Client: The target is the microcin J25-processing protein McjB C-terminal domain-containing protein from Gammaproteobacteria.

Target sequence: MKDSIIVDIRKVRTALESFDKSDFHYKTCFYKCLDGFPSGCCGDTSNLLGLFLKTAYGKDSLYVSGKGLGNNREKSHAWLLYDDYIIDITADQFNSIGYNLDKVIVSKSSDFHESFSRIDRHEINYDSLCKTPIAGVLHKVNERIRSRRL

Starting nanobody, numbered sequentially: QVQLVESVGGLVQPGDSLRLSCAASGPTFDNYAVAWFRQVPGKEREFVSHIYTNGRAKYADSVEGRFTISRDSAKRTVYLQMNTLAPEDTAAYYCAARLPLGTSDLSPEKYDSWGQGTLVTVSS

Backbone model:
Amino acid sequence: MKDSIIVDIRKVRTALESFDKSDFHYKTCFYKCLDGFPSGCCGDTSNLLGLFLKTAYGKDSLYVSGKGLGNNREKSHAWLLYDDYIIDITADQFNSIGYNLDKVIVSKSSDFHESFSRIDRHEINYDSLCKTPIAGVLHKVNERIRSRRL
Amino acid sequence: QVQLVESVGGLVQPGDSLRLSCAASGPTFDNYAVAWFRQVPGKEREFVSHIYTNGRAKYADSVEGRFTISRDSAKRTVYLQMNTLAPEDTAAYYCAARLPLGTSDLSPEKYDSWGQGTLVTVSS
Repeated sequence: MKDSIIVDIRKVRTALESFDKSDFHYKTCFYKCLDGFPSGCCGDTSNLLGLFLKTAYGKDSLYVSGKGLGNNREKSHAWLLYDDYIIDITADQFNSIGYNLDKVIVSKSSDFHESFSRIDRHEINYDSLCKTPIAGVLHKVNERIRSRRL
Repeated sequence: QVQLVESVGGLVQPGDSLRLSCAASGPTFDNYAVAWFRQVPGKEREFVSHIYTNGRAKYADSVEGRFTISRDSAKRTVYLQMNTLAPEDTAAYYCAARLPLGTSDLSPEKYDSWGQGTLVTVSS
């Protein structure tokens, strides 16, 4: 994967961290999350990042959902598959229960992502996604990246 | 923190089998991946096998087909079944544990908890 794409993914994570949750649209997980980003935001973040990569680089991502993590196999998570890379910018929410995961994961192989007992891949419908509040969040993210000259 | 205790190893003949166990203390065993490493004096620790939290396994090329790693959640134990042992399998064997990482790096420094090691000797 080109280093410039990894840099942009890091900028998206940094921009998301820079907002107060009240700045986000009330229907998104970014607004609704009790403990703040990234907690509880994996799905909306994955869709947002997929839209970012599509608009910035013209390539499709797969939305990946994983289920069955942990002692009771209760925990679920979402991330992207892009050019055979696992991309995850919310995995560190699990550090509160003892994991030691980076804020930005870009890897062809990941023990954490392989630890889910069920993994499903879904194509992203970008036309539909553009009609949701996620498009507005992406606009805010892009403006924050520009304004901070990231 | 998980604490790990290996079973007693042994002295065996070429072609023999031996089973090692690694007992873990603590209620979060199912969250940990466990690996076996081995070390010959004067050499670096060598990866042997890794069992993911979901029960999938990975093996070093030198042991694949001969060794089998497994886990028993009820007993909080990981096993290494070593078949068709040869003198080159002689080493101190260590179990190690970690919570899964966002990579597939199997380097020893990526494991947080280690057993004390147990000696396996295959006569020449």

Consultant: All structures and binding changes here are computational predictions, not observations.

Client: For the first round, how does R98->K in CDR3 alter the interaction with the target?

Consultant: The predicted interaction is greatly enhanced, and this becomes the current lead. Lysine keeps arginine's salt bridge to target D111. Elsewhere, binder T53 loses its hydrogen bond to target S115, while binder N31 gains hydrogen bonds to target Y99 and the I97 backbone, and packs against Y99. The more compact charged group may let the loops settle better.

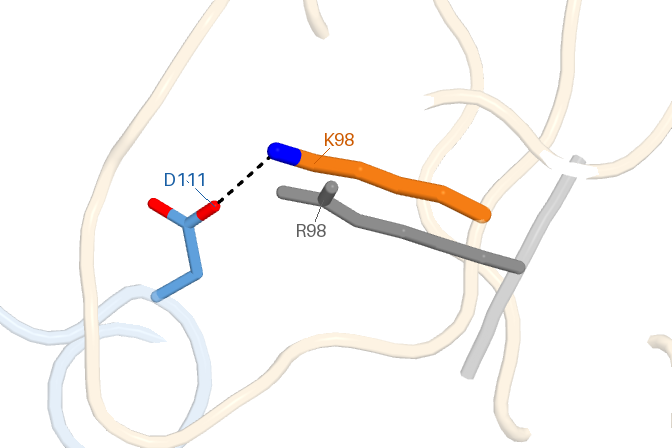
R98->K beside target D111, with the old side chain gray, the new one orange and target residues blue. In every panel, a dashed line is a polar contact in that particular model; a bond that most other predictions lack is treated as absent in the text.

Client: So if I introduce N31->S in CDR1, does binding go down?

Consultant: Yes, predicted binding drops sharply. Asparagine's amide bonds to target I97 and Y99, whereas serine only grazes Y99, probably because it is too short. The framework hydrogen bond from binder S73 to target N71 also disappears.

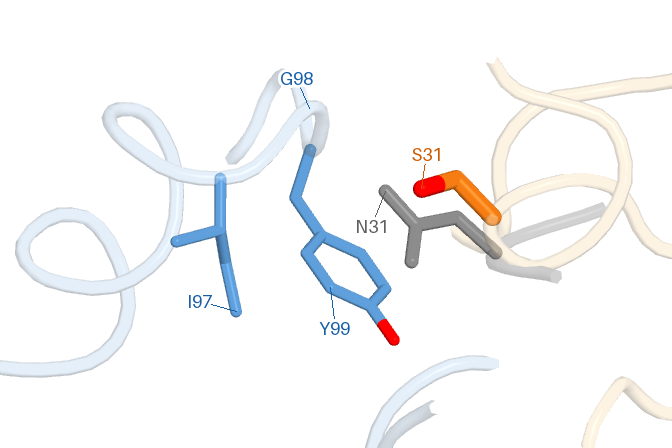
N31->S with target I97, G98 and Y99.

Client: Is the CDR3 variant G102->Y a stronger binder than the current lead?

Consultant: No, it is predicted to be far weaker. Glycine's backbone hydrogen-bonds to target S107, but with tyrosine the binder cannot be placed reliably. The loop may depend on a backbone shape that glycine adopts most easily.

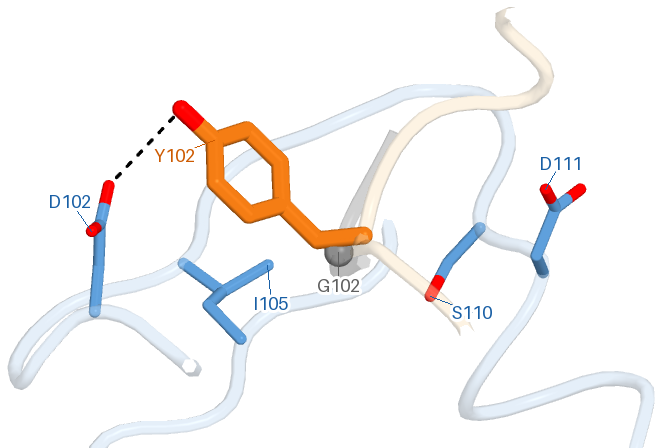
G102->Y with target D102, I105, S110 and D111.

Client: What verdict would you give P100->L, also in CDR3?

Consultant: Very unfavourable; computed binding falls steeply. Leucine packs against target Y99, D111 and F112, just as proline does. However, binder G102 and S104 lose backbone hydrogen bonds to target S107 and S109, and binder Y52 stops packing on target E114. Proline's rigid ring probably holds the loop in position for its neighbours.

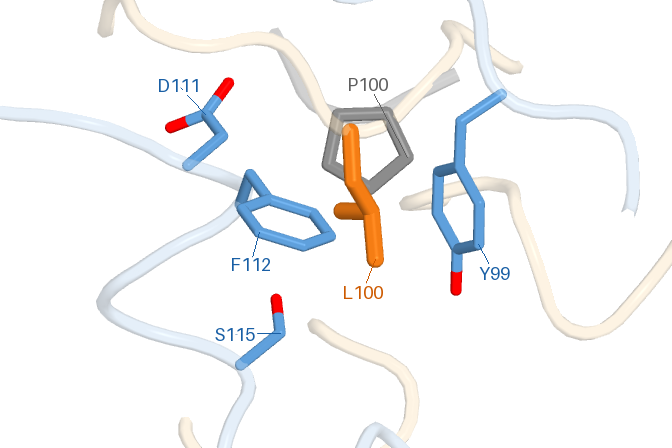
P100->L with target Y99, D111, F112 and S115.

Client: How does G102->N change the interaction?

Consultant: The modelled interaction is greatly diminished. Where glycine bonds to target S107, asparagine leaves no dependable binding geometry. A modest polar side chain fails too, so aromatic bulk seems not to be the whole problem.

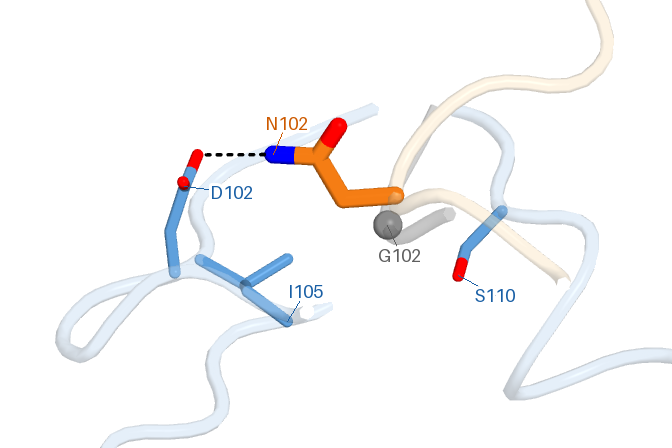
G102->N with target D102, I105 and S110.

Client: If I introduce P100->R and G102->S together, does binding go down?

Consultant: Yes, it is expected to fall a long way. The lead's proline packing on target Y99, D111 and F112 and its glycine bond to S107 give way to an uncertain arrangement. Both positions already look sensitive, and I cannot divide the blame.

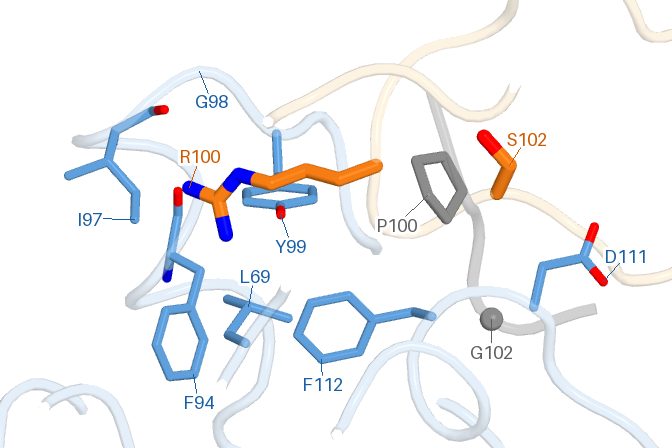
P100->R and G102->S laid onto the earlier design's pose, with target Y99, D111, F112 and nearby residues.

Client: Is a variant with N31->D and, in CDR2, R56->L stronger than the current lead?

Consultant: No, it is far weaker in the prediction, with no trustworthy placement. Aspartate lacks the amide donor with which asparagine can bond to the target's I97 backbone. Leucine cannot form arginine's salt bridge to target E114. Either loss could matter.

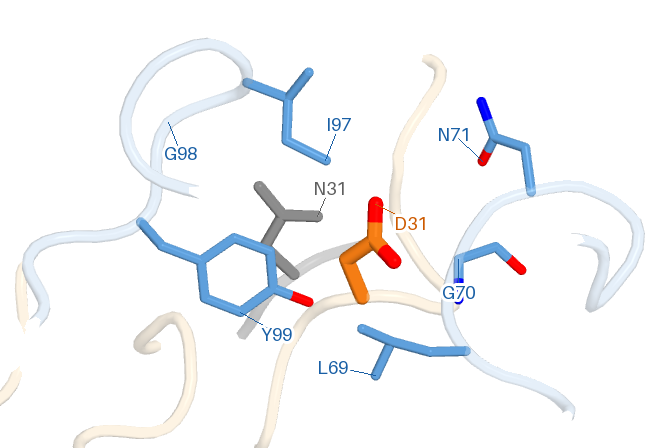
N31->D with target N71, I97, Y99 and their neighbours.

Client: What is your verdict on S104->R with D105->N in CDR3?

Consultant: Unfavourable; predicted binding goes down. Arginine gains salt bridges to target D111 and E114, but gives up serine's hydrogen bonds to D111 and the S109 backbone. Binder position 105 only brushes D111 either way, and binder S73 trades its bond to target N71 for packing. The substitutions are not separated, but added salt bridges evidently do not guarantee a gain.

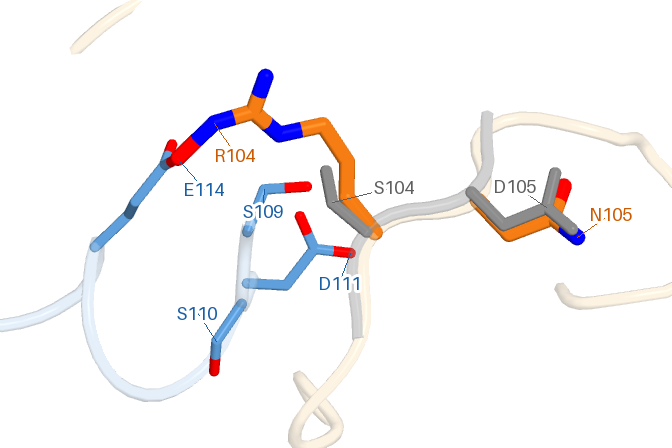
S104->R and D105->N with target S109, S110, D111 and E114.

Client: How does A33->N in CDR1 alter the interaction?

Consultant: It is enhanced in the model, and this variant becomes the current lead. Alanine has no persistent target contact, while asparagine just reaches target D111 and S115. A polar group may suit that polar patch, though such faint contacts do not really explain the gain.

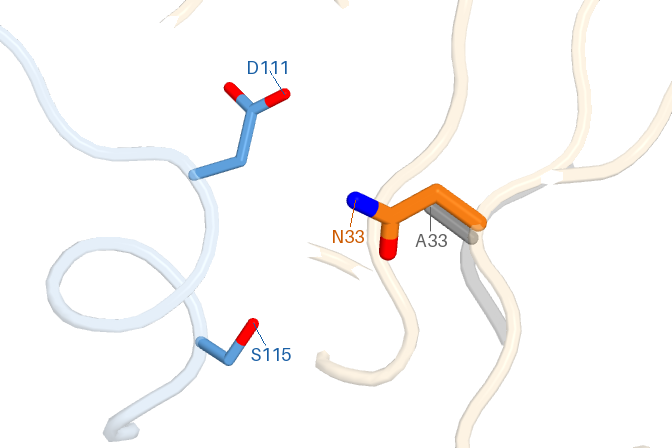
A33->N with target D111 and S115.

Client: So if I introduce R56->K, does binding go down?

Consultant: No, predicted binding holds about steady, and the lead is unchanged. Lysine keeps the salt bridge to target E114 and packs against it, but lacks arginine's hydrogen bonds to the E114 and F116 backbones. Either positive side chain seems adequate.

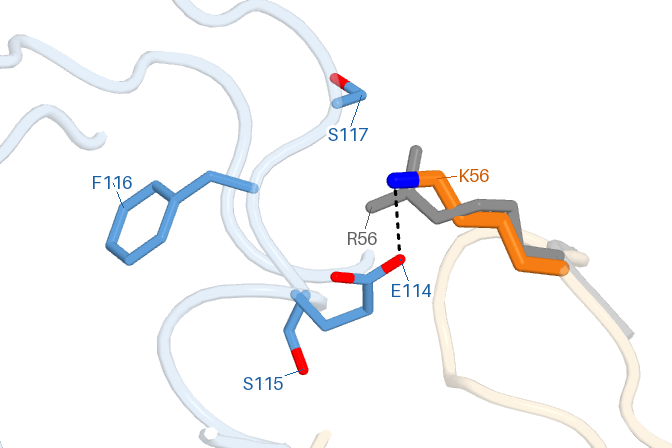
R56->K with target E114, S115, F116 and S117.

Client: Is the P100->H variant stronger than the current lead?

Consultant: No, it is computed to be much weaker. Proline nestles against target Y99, D111 and F112, whereas histidine yields no reliable complex. Its ring does not restrain the backbone as proline's does, which fits the idea that loop shape matters here.

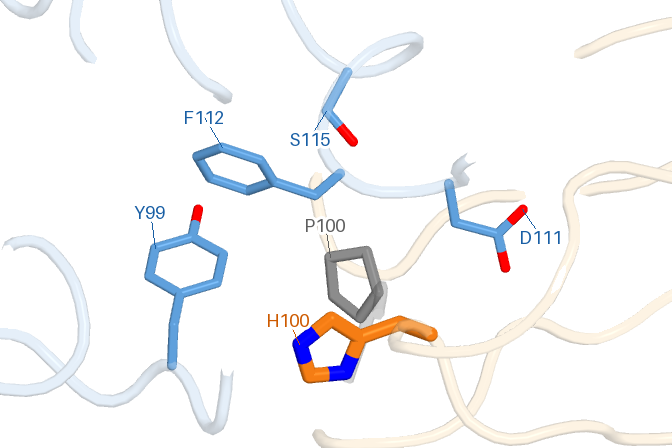
P100->H with target Y99, D111, F112 and S115.

Client: What verdict would you give T53->S in CDR2?

Consultant: Favourable; predicted binding goes up, and this is now the current lead. Serine keeps the hydroxyl and drops a methyl group. Both residues only skim target G70, N71 and S115, so the contacts leave the gain unexplained.

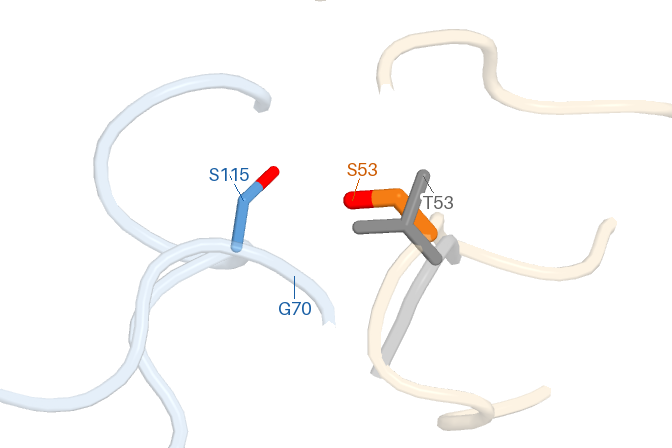
T53->S with target G70 and S115.

Client: What does G102->Q do to the interaction?

Consultant: The predicted interaction is diminished. Glutamine keeps the backbone bond to target S107, hydrogen-bonds to target D102, and packs on D102 and I105. Binder N54 and L101 also gain contacts, but binder S104 loses its backbone pairing with target S109. A side chain can fit here, then, though apparently at a cost to the loop's seating.

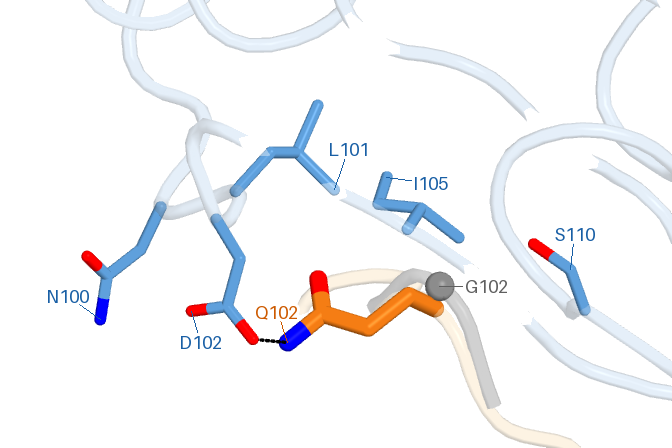
G102->Q with target D102, I105, S110 and nearby residues.

Client: If I introduce N54->K in CDR2 along with S104->T, does binding go down?

Consultant: Yes, modelled binding drops heavily. Asparagine packs on target G70 and S115 and bonds to the E114 backbone, while lysine hardly reaches E114 and F116. Threonine keeps serine's side-chain bonds to target S109 and D111 but loses the backbone ones. Binder N31 also loses its hold on target I97 and Y99. Neither substitution can be singled out.

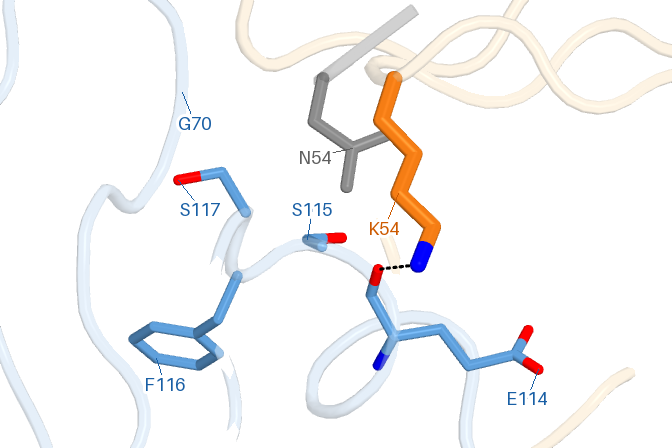
N54->K with target G70, E114, S115, F116 and S117.

Client: Is the CDR3 variant L99->Y stronger than the current lead?

Consultant: No, it is expected to be far weaker. Leucine packs on target Y99, and tyrosine extends that packing to target G98. Binder N54 and G102 gain hydrogen bonds, but binder N31 loses its bond to the target's I97 backbone. The larger ring may disturb that neighbouring anchor.

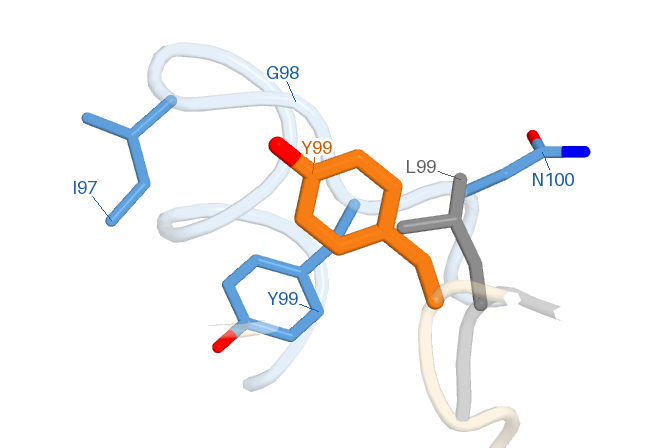
Binder L99->Y with target I97, G98, Y99 and N100.

Client: What verdict would you give S104->E?

Consultant: Unfavourable; computed binding declines. Glutamate keeps the bonds to target S109 but loses serine's bonds to S110 and D111, and brings a negative charge close to D111. A new hydrogen bond from binder D30 to target N71 does not compensate. Repulsion probably contributes, although every variant replacing this serine loses part of its bonding network.

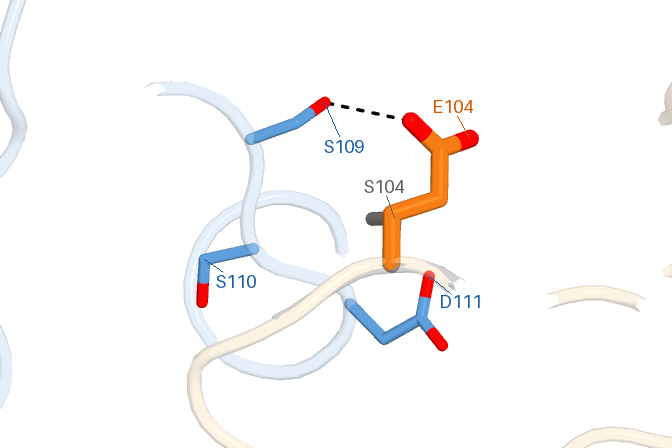
S104->E with target S109, S110 and D111.

Client: How does R56->K combined with Y111->F in CDR3 alter the interaction?

Consultant: The predicted interaction is enhanced, and both are carried forward. Lysine retains arginine's salt bridge and backbone bond to target E114 and adds packing there. Binder position 111 makes no lasting target contact with or without its hydroxyl. R56->K alone is neutral in an earlier lead, which hints at an indirect role for phenylalanine, but Y111->F is never tried alone.

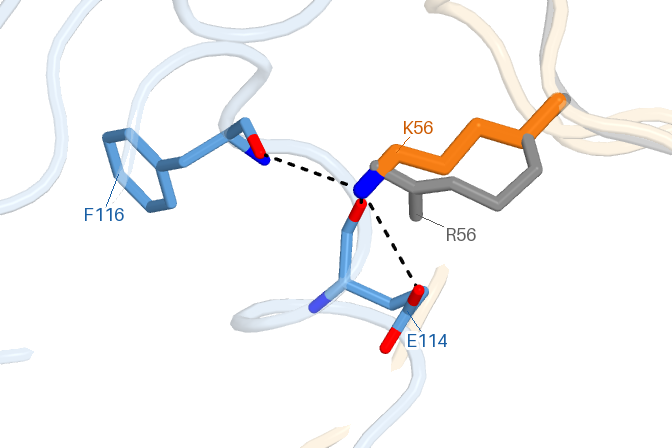
R56->K with target E114 and F116.

Client: Which design comes out best overall?

Consultant: That one, carrying A33->N, T53->S, R56->K, R98->K and Y111->F. It is predicted to bind far better than the start, with a confidently modelled interface.

Final sequence: QVQLVESVGGLVQPGDSLRLSCAASGPTFDNYNVAWFRQVPGKEREFVSHIYSNGKAKYADSVEGRFTISRDSAKRTVYLQMNTLAPEDTAAYYCAAKLPLGTSDLSPEKFDSWGQGTLVTVSS

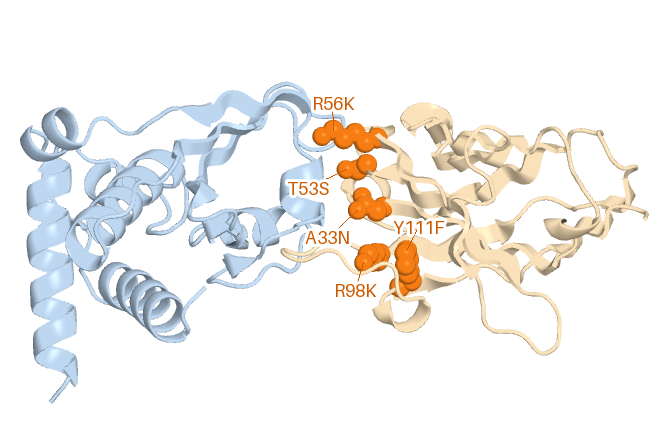
The final complex, with the target pale blue, the binder pale orange and side chains that differ from the start as orange spheres.

Client: So what does this target want from a binder?

Consultant: The predictions favour a CDR3 that lays its backbone along target S107 and S109 through F112, using binder residues 101 to 104. That goes with a rigid proline at 100, glycine at 102 and a small serine at 104. Leucine at 99 and the proline provide packing against target Y99.

Around that core, they favour positive charges facing the target's acidic residues: lysine at binder 98 for D111, and lysine or arginine at 56 for E114. Binder N31 supplies an amide for target I97 and Y99, while binder Y52 and N54 cover D111, E114 and S115. At the margins, asparagine at 33 and serine at 53 are preferred, for unclear reasons.

They argue against replacing the binder's P100 or G102, shortening N31, putting an aromatic ring at 99, or placing a negative charge beside target D111. Variants that gain side-chain contacts while losing established backbone hydrogen bonds repeatedly fare worse, so the predictions favour protecting those bonds first.